Target sequence: MKKKYNLLLILFISSLLFACNTEDVKSIDEREVYVTFRGTIAKMITDDRAIVHWEEGGRTHRILVDLSVNSAVTFQVGDEVVVGYDGEIKESDPAQINTLSVELVD

Starting binder sequence: DVQLQESGGGSVQAGGSLTLSCTASGLISRILLMGWYRQAPGKERELIATIFSDGTPIYKDSVQGRFIITRDNTGDNTKSTVTLQMNRLKPEDTAVYYCNTDDLITGKETWGQGTRVTVSS

The predicted pose of the binder on its target:
Amino acid sequence: MKKKYNLLLILFISSLLFACNTEDVKSIDEREVYVTFRGTIAKMITDDRAIVHWEEGGRTHRILVDLSVNSAVTFQVGDEVVVGYDGEIKESDPAQINTLSVELVD
Amino acid sequence: DVQLQESGGGSVQAGGSLTLSCTASGLISRILLMGWYRQAPGKERELIATIFSDGTPIYKDSVQGRFIITRDNTGDNTKSTVTLQMNRLKPEDTAVYYCNTDDLITGKETWGQGTRVTVSS
């Protein structure tokens, strides 16, 4: 009966599409989406978010950073950090980024 | 200086809703972070909801999905009003709620006088 095979064909096609999509997504993350800056934690916000001050060219940039990406470290105001993100900055003040990494600077 | 006018609060049964309001006026043409802290008896004051000048909210996880903060910057550089809609209130939400503004350039904070919220079981 044609109806039984049509359901099986739909399931097979869906599986193939998932596999192909997974491989395409990985290639983007390897080379061009990781940028860093060095800053100082200026204000703790709730639930491991913080405002980090990035001093550049005599200006203070205020960046909202997700500290939970590095849960092994207890961060506090005054810590100097290196913050990694995907190169995209949402224009606001504080500016918003997709935080990829945060490391203490000793 | 910044002046704060708080309103709302009161007593409700668990599961009820309340709305808090806070209007900031004065030197508010600068970038301000506005929101609410709360302090329960015997506990430290905690930030529960804050909102950027562009309307982007940040919530403490314990109130996420129940509380809604919004910001209206009408009055062109003279007033900002934030509203906290508190839904599905629980007895552990009982606290004094303080409006706070933070001038992110200077770090100067302004605090409201506090608004009591009581949630009975």

The target is a DUF3221 domain-containing protein from Bacillaceae, and the binder is a nanobody, a single antibody domain that makes contact mainly through three loops, CDR1, CDR2 and CDR3. Residues are numbered sequentially along each chain as shown, not by an antibody scheme. Every structure and every verdict on binding here is computed by a structure prediction model; no assay has measured any of it.

The starting binder is modelled against a face of target strands bordered by loops. In CDR2, the binder's Phe52 rests against the target's Pro94 and Gln96, while Ile58 sits on Ile45 and Leu64. In CDR3, Leu104 covers Ile51, Arg62 and Pro94, and Asp102 and Glu109 both form salt bridges with Lys43. Framework residue Lys60 pairs with the target's Asp47. So the site mixes greasy patches with charged spots.

Each step tests mutations on the working design, which is replaced only when a variant is predicted to do better.

## Step 1: Ile31, Leu33, Thr50 and Glu109

Tighter or looser binding after Ile31 to Asn, Leu33 to Asp, Thr50 to Phe and Glu109 to Asp? Looser, by prediction, so the starting design stays. Leu33, in CDR1, had brushed Lys43, Ile45 and Ile51, and Glu109 had held its salt bridge to Lys43. With all four mutations, the model finds no placement it trusts. Asp33 puts a charge near two greasy target residues, a plausible problem, but the four changes can't be separated.

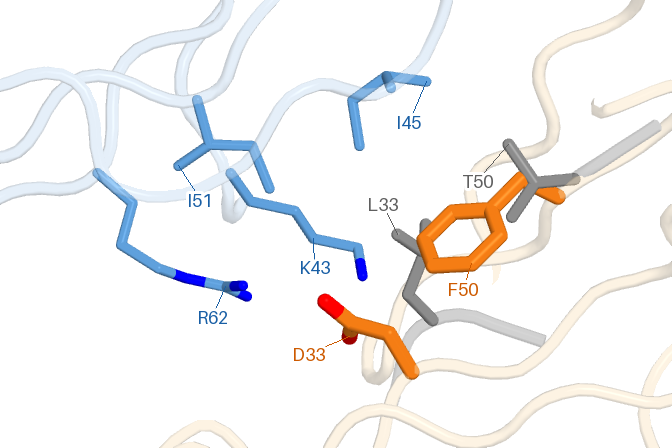
Leu33 to Asp and Thr50 to Phe near the target's Lys43, Ile45, Ile51 and Arg62, with the old side chains gray, the new ones orange and the target blue. Throughout, dashed lines are the polar contacts of just the one model drawn; the text counts only contacts that most of the models share.

## Step 2: Leu33 to Ile

Would the Leu33 to Ile variant hurt the binder's grip on the target? No, binding is predicted to hold steady, and the working design is unchanged. Ile33 only grazes Ile51, much as Leu33 did. Elsewhere, Phe52 loses Gln96, Leu104 loses Pro94, and the backbone of Tyr59 loses its hydrogen bond to Arg49. The level result probably reflects how alike the two side chains are in size and greasiness, though the contacts alone would have suggested a loss.

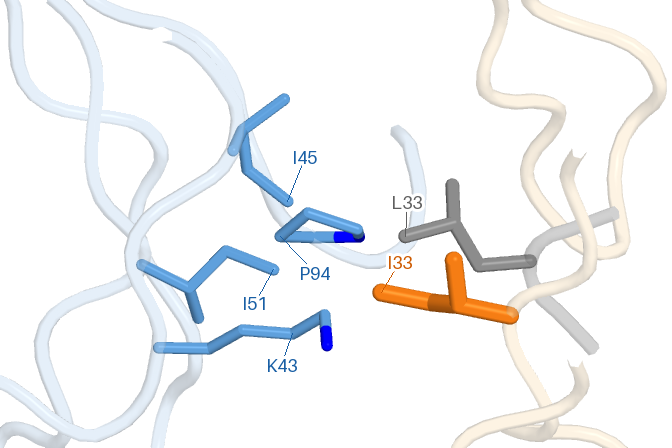
Leu33 to Ile beside the target's Lys43, Ile45, Ile51 and Pro94.

## Step 3: Ile31, Thr50, Thr56 and Leu104

Assume Ile31 to Pro, Thr50 to Phe, Thr56 to Ile and Leu104 to Tyr were introduced. Is binding to the target predicted to drop? Yes, it's predicted to drop, and the starting design remains the one to beat. Leu104 had covered Ile51, Arg62 and Pro94, while Thr56, in CDR2, had only skimmed Lys90 and Gln96. The variant gets no reliable pose. Tyr is bulkier than Leu and may not fit the same space, but any of the four could be responsible.

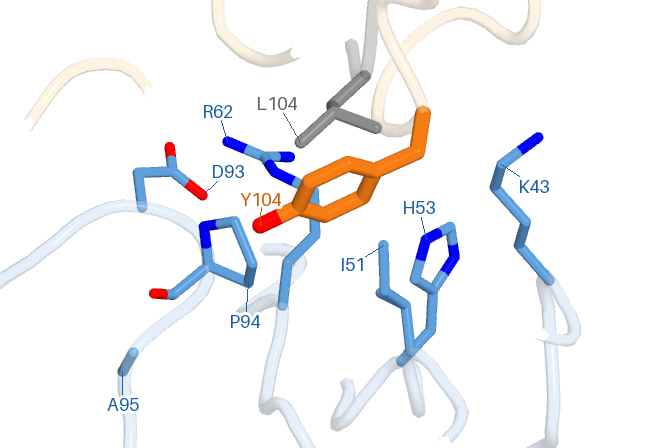
Leu104 to Tyr, with the variant laid onto the earlier design's pose, near the target's Ile51, Arg62 and Pro94.

## Step 4: Asp102 to Arg

Would Asp102 to Arg make the binder better? Probably not; it looks far worse, and the working design stands. Asp102, in CDR3, lies against the target's Lys43 and forms a salt bridge with it. Arg reverses the charge, and the model can no longer place the binder with confidence. The likely reason is simple: two positive side chains repel where an opposite pair had attracted.

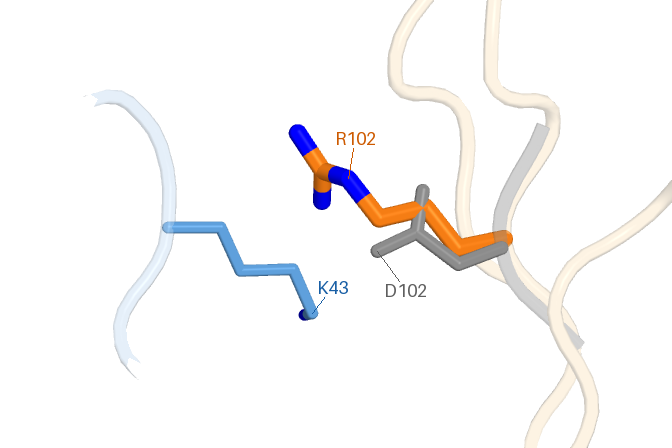
Asp102 to Arg, with the variant laid onto the earlier design's pose, facing the target's Lys43.

## Step 5: Leu32, Asp54, Thr56 and Gly107

Would swapping the working design for the Leu32 to Tyr, Asp54 to Ser, Thr56 to Met and Gly107 to Asp variant improve our hit against the target? Yes, a large predicted improvement, and this variant becomes the working design.

Leu32, in CDR1, had no steady partner; Tyr32 lies against Arg62 and Asp93 and hydrogen-bonds to Asp93. In CDR2, Asp54 had only grazed Ser92, whereas Ser54 touches Asp93 and its side chain hydrogen-bonds to that residue's backbone. Met56 now covers Pro94 and Gln96. Asp107, in CDR3, touches nothing steadily. Leu33 gains Lys43 and Phe52 gains Ile51, while Phe52 gives up Gln96 and Leu104 gives up Pro94. Replacing Asp54 also removes a negative charge near the target's negative Asp93, which may help, but this step can't divide the credit.

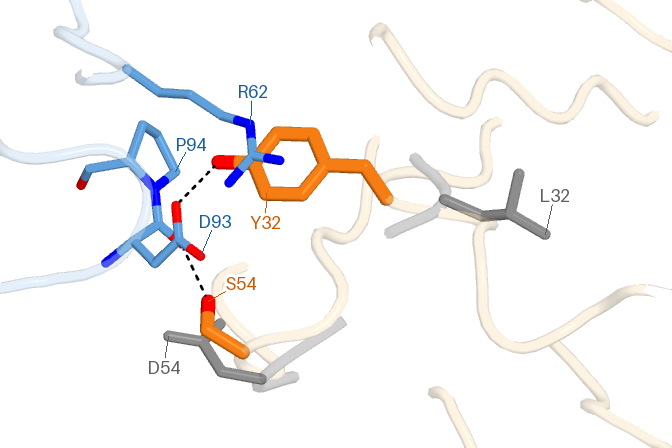
Leu32 to Tyr and Asp54 to Ser around the target's Arg62, Asp93 and Pro94, with the old binder laid onto the new pose.

## Step 6: Tyr32 to Phe

Say whether Tyr32 to Phe raises binding. It doesn't; it's predicted to lower it, so Tyr32 stays. Phe32 keeps the aromatic ring and still sits on Arg62, now with Pro94 as well, but its contact and hydrogen bond with Asp93 are gone. Phe is Tyr without the hydroxyl, so the lost hydrogen bond is the natural suspect.

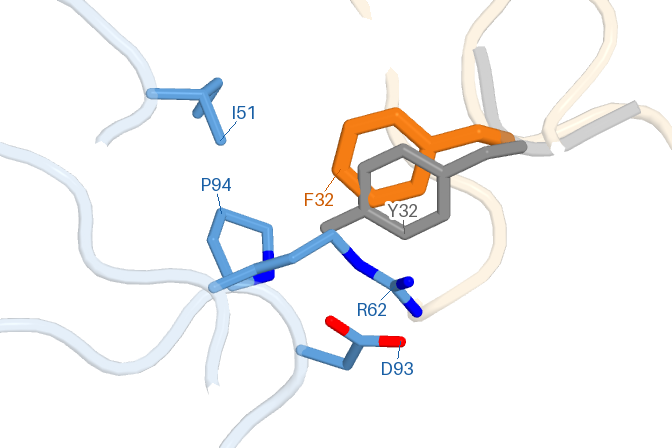
Tyr32 to Phe near the target's Arg62, Asp93 and Pro94.

## Step 7: Tyr32, Leu33, Phe52 and Met56

Tighter or looser binding after Tyr32 to Ser, Leu33 to Val, Phe52 to Met and Met56 to Thr? Much looser, by prediction, and the working design holds its place. Before, Tyr32 engaged Arg62 and Asp93, Leu33 met Lys43, Phe52 covered Ile51 and Pro94, and Met56 covered Pro94 and Gln96. Afterward no trustworthy pose remains. Three of the four replacements are smaller than what they replace and both aromatic rings vanish, so lost contact surface is a fair guess, with no single culprit identified.

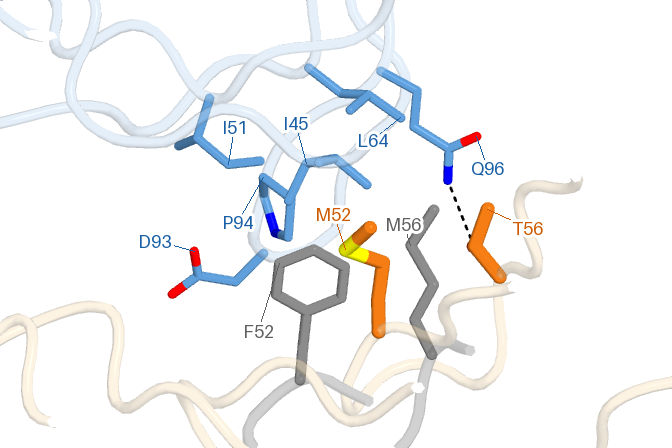
Phe52 to Met and Met56 to Thr near the target's Ile51, Pro94 and Gln96.

## Step 8: Tyr32 to Glu

Would the Tyr32 to Glu variant hurt the binder's grip on the target? Yes, it's predicted to weaken binding greatly, and Tyr32 is kept. Glu32 does form a salt bridge with Arg62, but the hydrogen bond to Asp93 disappears. Ser54 also loses its packing against Asp93, Lys60 its contact with Thr46, and Asp61 its backbone hydrogen bond to Asp47. Placing a negative side chain near the target's negative Asp93 probably costs more than the new salt bridge returns.

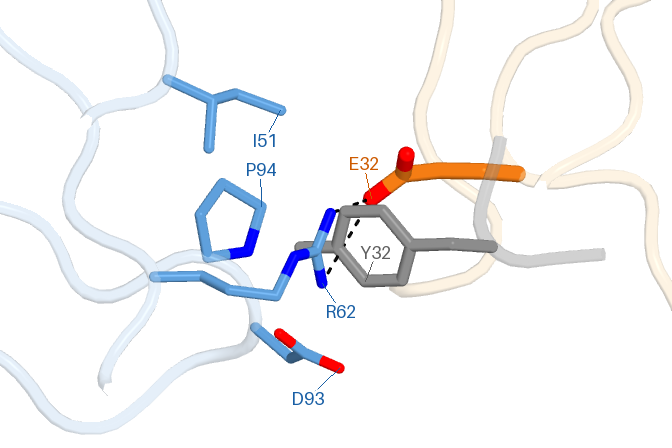
Tyr32 to Glu between the target's Arg62 and Asp93.

## Step 9: Met56 to Thr

Assume Met56 to Thr were introduced. Is binding to the target predicted to drop? Yes, steeply, so Met56 stays. Met56 lies along Pro94 and Gln96; with Thr there, the model has no dependable pose. Thr is shorter and more polar, so it likely covers less of that surface. This mutation stands alone, which shows that the working design depends on Met56, even though the starting binder had Thr here.

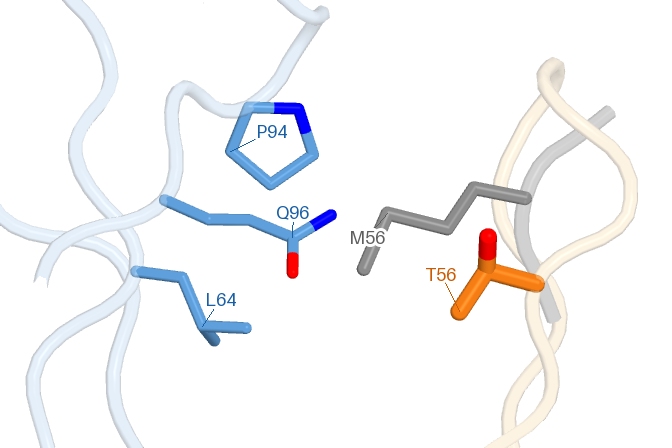
Met56 to Thr beside the target's Leu64, Pro94 and Gln96.

## Step 10: Leu104 to Ser

Would Leu104 to Ser make the binder better? Probably not; it looks unchanged, and the working design is retained. Leu104, in CDR3, rests on Lys43 in the current pose, and Ser104 has no lasting contact at all. Losing a greasy side chain might be expected to hurt, so this contact perhaps contributes little in this version of the binder.

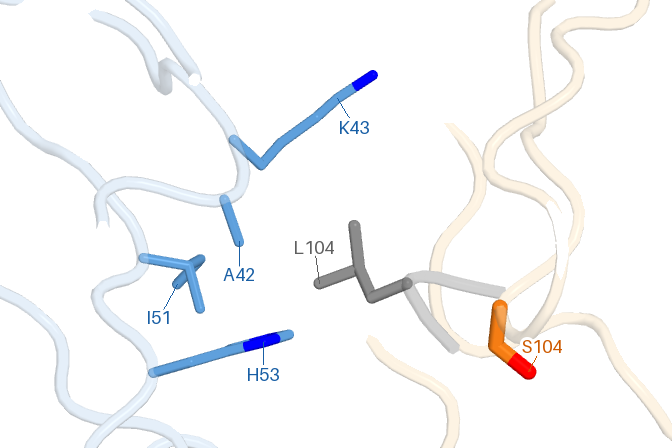
Leu104 to Ser near the target's Lys43, Ile51 and His53.

## Step 11: Tyr32 to Asn

Would swapping the working design for the Tyr32 to Asn variant improve our hit against the target? No, a predicted setback, and Tyr32 remains. Asn32 has no steady target contact. Ser54 loses both its hydrogen bond and its packing at Asp93, and Leu33 leaves Lys43. Ile31 moves onto Asp93 and Met56 onto Leu64, without making up the difference. Asn is polar but small and lacks an aromatic ring, which may be why it can't stand in for Tyr.

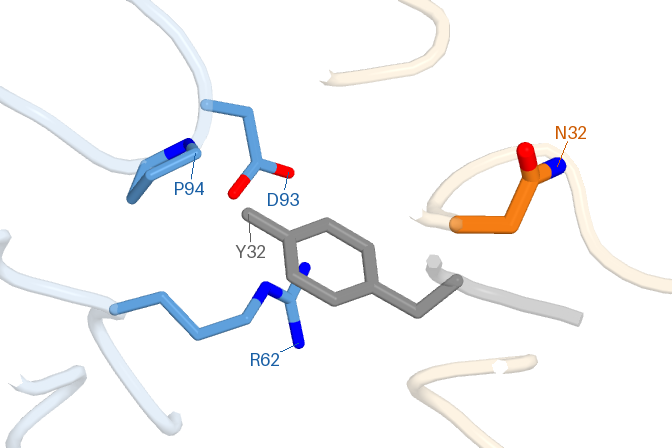
Tyr32 to Asn near the target's Arg62, Asp93 and Pro94.

## Step 12: Tyr32, Phe52, Ser53 and Ser54

Say whether Tyr32 to Met, Phe52 to Tyr, Ser53 to Lys and Ser54 to Tyr together raise binding. They don't; they're predicted to lower it sharply, and the working design stays. Tyr32 and Ser54 both hydrogen-bond at Asp93, Phe52 covers Ile51 and Pro94, and Ser53 just grazes Asp93. None of the replacements gets a reliable placement. Met32 can't replace Tyr's hydroxyl, one possible cause among four tangled changes.

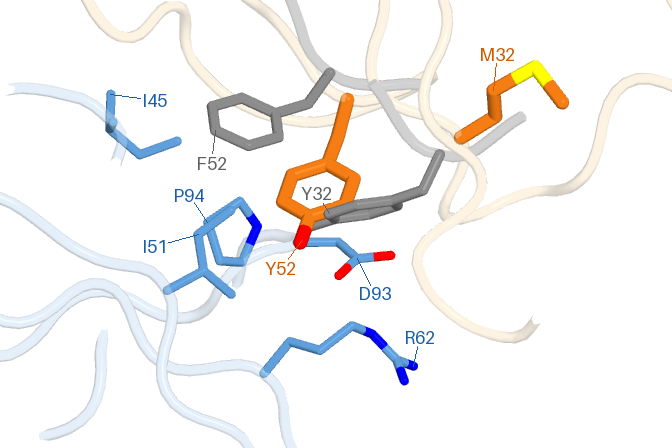
Tyr32 to Met and Phe52 to Tyr near the target's Ile51, Arg62, Asp93 and Pro94.

## Step 13: Tyr32, Met56, Ile58 and Ile105

Tighter or looser binding after Tyr32 to Leu, Met56 to Thr, Ile58 to Val and Ile105 to Arg? Far looser, by prediction, so nothing is adopted. The binder shifts on the target. Leu32 has no steady partner, and Ser54 loses Asp93 entirely. Thr56 holds Gln96, including by a hydrogen bond, but no longer covers Pro94. Val58 keeps Ile45 and trades Leu64 for Arg49, Phe52 picks up Ile45 and Leu64, and Arg105 skims Arg62. The emptied Asp93 contacts may explain much of the loss, though the mutations can't be untangled.

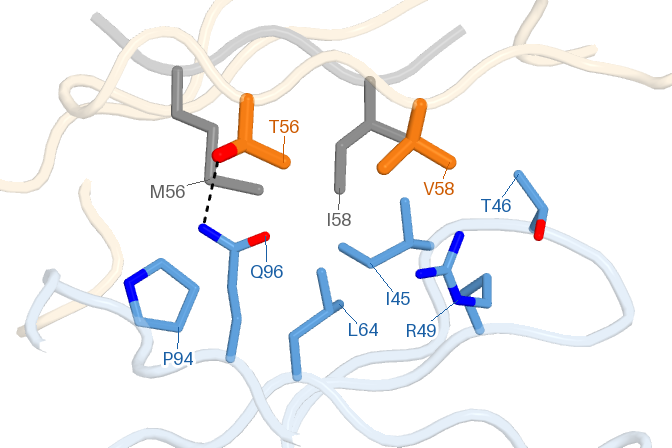
Met56 to Thr and Ile58 to Val near the target's Ile45, Arg49, Leu64, Pro94 and Gln96.

## Step 14: Tyr32, Ile58, Leu104 and Ile105

Would the variant with Tyr32 to Asn, Ile58 to His, Leu104 to Ile and Ile105 to Arg hurt the binder's grip on the target? Yes, it's predicted to weaken binding severely, and the working design survives. There are gains: Asn32 hydrogen-bonds to the backbone of Asp93, His58 touches Ile45, Thr46 and Arg49, and Ile104 covers Ile51, Arg62 and Pro94. But Ser54 loses Asp93 and Met56 loses Pro94. Arg105 also crowds Arg62, and that meeting of positive charges is a likely contributor.

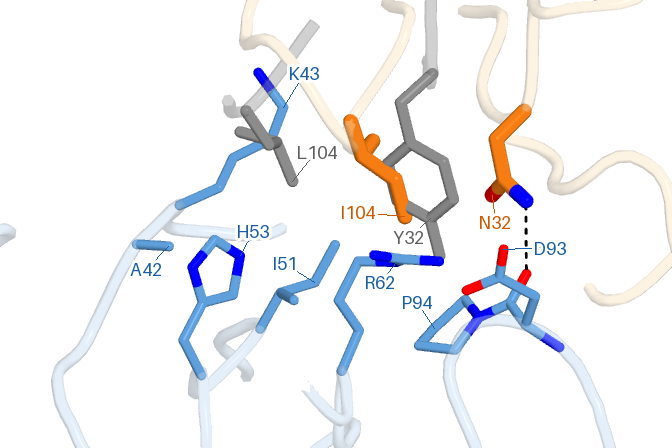
Tyr32 to Asn and Leu104 to Ile near the target's Ile51, Arg62, Asp93 and Pro94.

## Step 15: Phe52 to Arg

Assume Phe52 to Arg were introduced. Is binding to the target predicted to drop? Yes, by a wide margin, and Phe52 stays. Phe52, in CDR2, covers the greasy Ile51 and Pro94. With Arg there, no confident placement survives. A charged side chain is probably a poor match for that greasy patch.

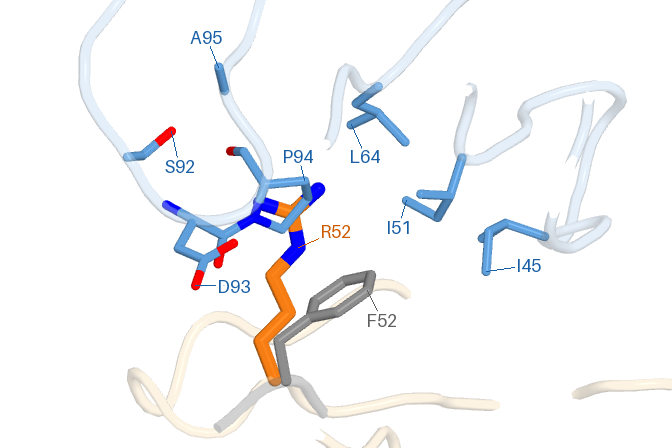
Phe52 to Arg, with the variant laid onto the earlier design's pose, near the target's Ile51 and Pro94.

## Step 16: Tyr32, Phe52, Ser54 and Met56

Would Tyr32 to Asp, Phe52 to Met, Ser54 to Lys and Met56 to His make the binder better? Probably not; it looks far worse, and the working design is untouched. These four residues jointly cover Ile51, Arg62, Asp93, Pro94 and Gln96, and the variant has no dependable pose. Asp32 would bring a negative charge close to Asp93, a likely handicap, but the changes arrive together and the blame is shared.

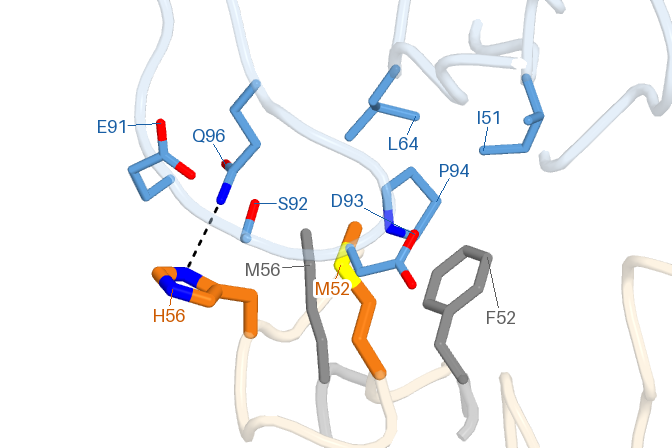
Phe52 to Met and Met56 to His near the target's Ile51, Asp93, Pro94 and Gln96.

## Step 17: Pro57 to Ile

Would swapping the working design for the Pro57 to Ile variant improve our hit against the target? Yes, a predicted improvement, and Ile57 joins the working design. Residue 57, in CDR2, has no steady target contact before or after. The one recorded gain is distant: the backbone of Leu104 now hydrogen-bonds to Arg62. The contacts don't show how the mutation would bring that about, so the cause stays open.

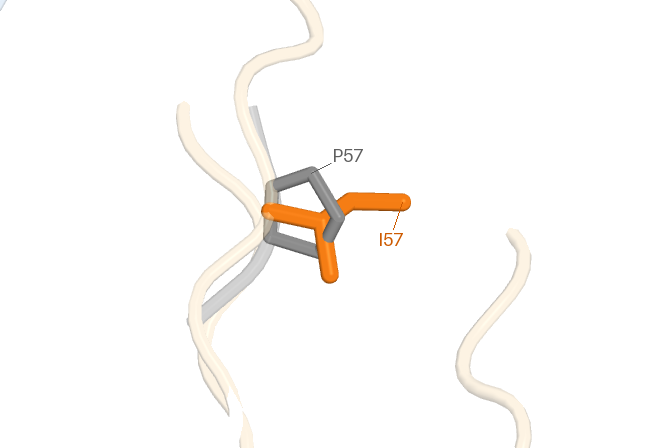
Pro57 to Ile, with no target residue close enough to be drawn.

## Step 18: Asp103 to Gly

Say whether Asp103 to Gly raises binding. It does, by prediction, and the variant becomes the working design. Residue 103, in CDR3, touches nothing steadily either way, but its neighbors move. Leu104 now rests on Lys43 and Ile51, and Ile105 reaches His53, while the backbone hydrogen bond from Leu104 to Arg62 is lost. Gly is small and flexible, which may let the loop settle closer.

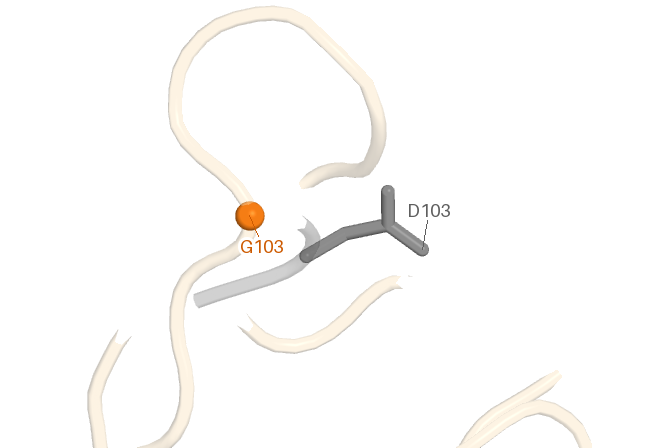
Asp103 to Gly, with no target residue close enough to be drawn.

## The final design

The best design overall is the one from step 18. It differs from the start by Leu32 to Tyr, Asp54 to Ser, Thr56 to Met, Pro57 to Ile, Asp103 to Gly and Gly107 to Asp, and it is predicted to bind far better.

Final binder sequence: DVQLQESGGGSVQAGGSLTLSCTASGLISRIYLMGWYRQAPGKERELIATIFSSGMIIYKDSVQGRFIITRDNTGDNTKSTVTLQMNRLKPEDTAVYYCNTDGLITDKETWGQGTRVTVSS

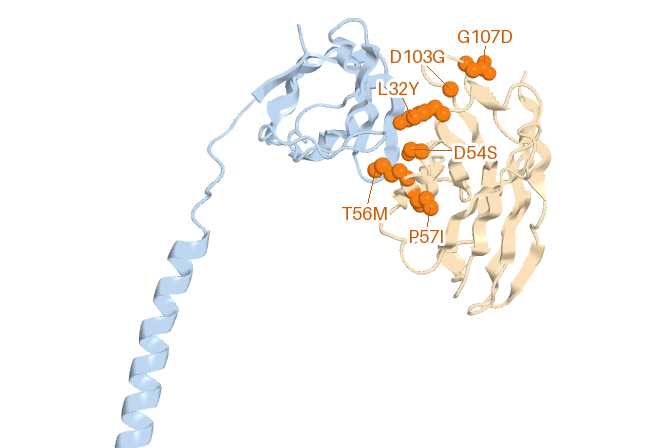
The whole final complex, with the target pale blue, the binder pale orange and the side chains that differ from the start shown as orange spheres.

## What this target wants from a binder

The predictions favor a Tyr at position 32, where it meets the target's Arg62 and Asp93. Phe, Asn and Glu each do worse there on their own, so both the ring and the hydrogen bond seem to matter. Next to it, a small polar Ser54 suits Asp93; larger replacements appear only in failed combinations, so the case against them is weaker.

Around Pro94, the predictions favor greasy side chains: Phe52, which also covers Ile51, and Met56, which reaches Gln96. Arg at 52 and Thr at 56 each fail alone. Ile58 covers Ile45 and Leu64, but its replacements were tested only alongside other changes.

Lys43 calls for negative charge. Asp102 is the clearest case, since reversing its charge is predicted to be ruinous; Glu109 makes a similar salt bridge but was never tested alone. Lys60 likewise pairs with Asp47, though no step changes it.

Some positions look forgiving. Leu33 accepts Ile, and Leu104 accepted Ser before the last two mutations came in. Others matter without touching the target: Ile57 and Gly103 both help by prediction, for reasons the contacts only partly show.

What to avoid, then, is negative charge beside Asp93, positive charge facing Lys43 and, more tentatively, positive charge near Arg62. A new contact isn't enough by itself: Glu32 gains a salt bridge and is still predicted to lose badly.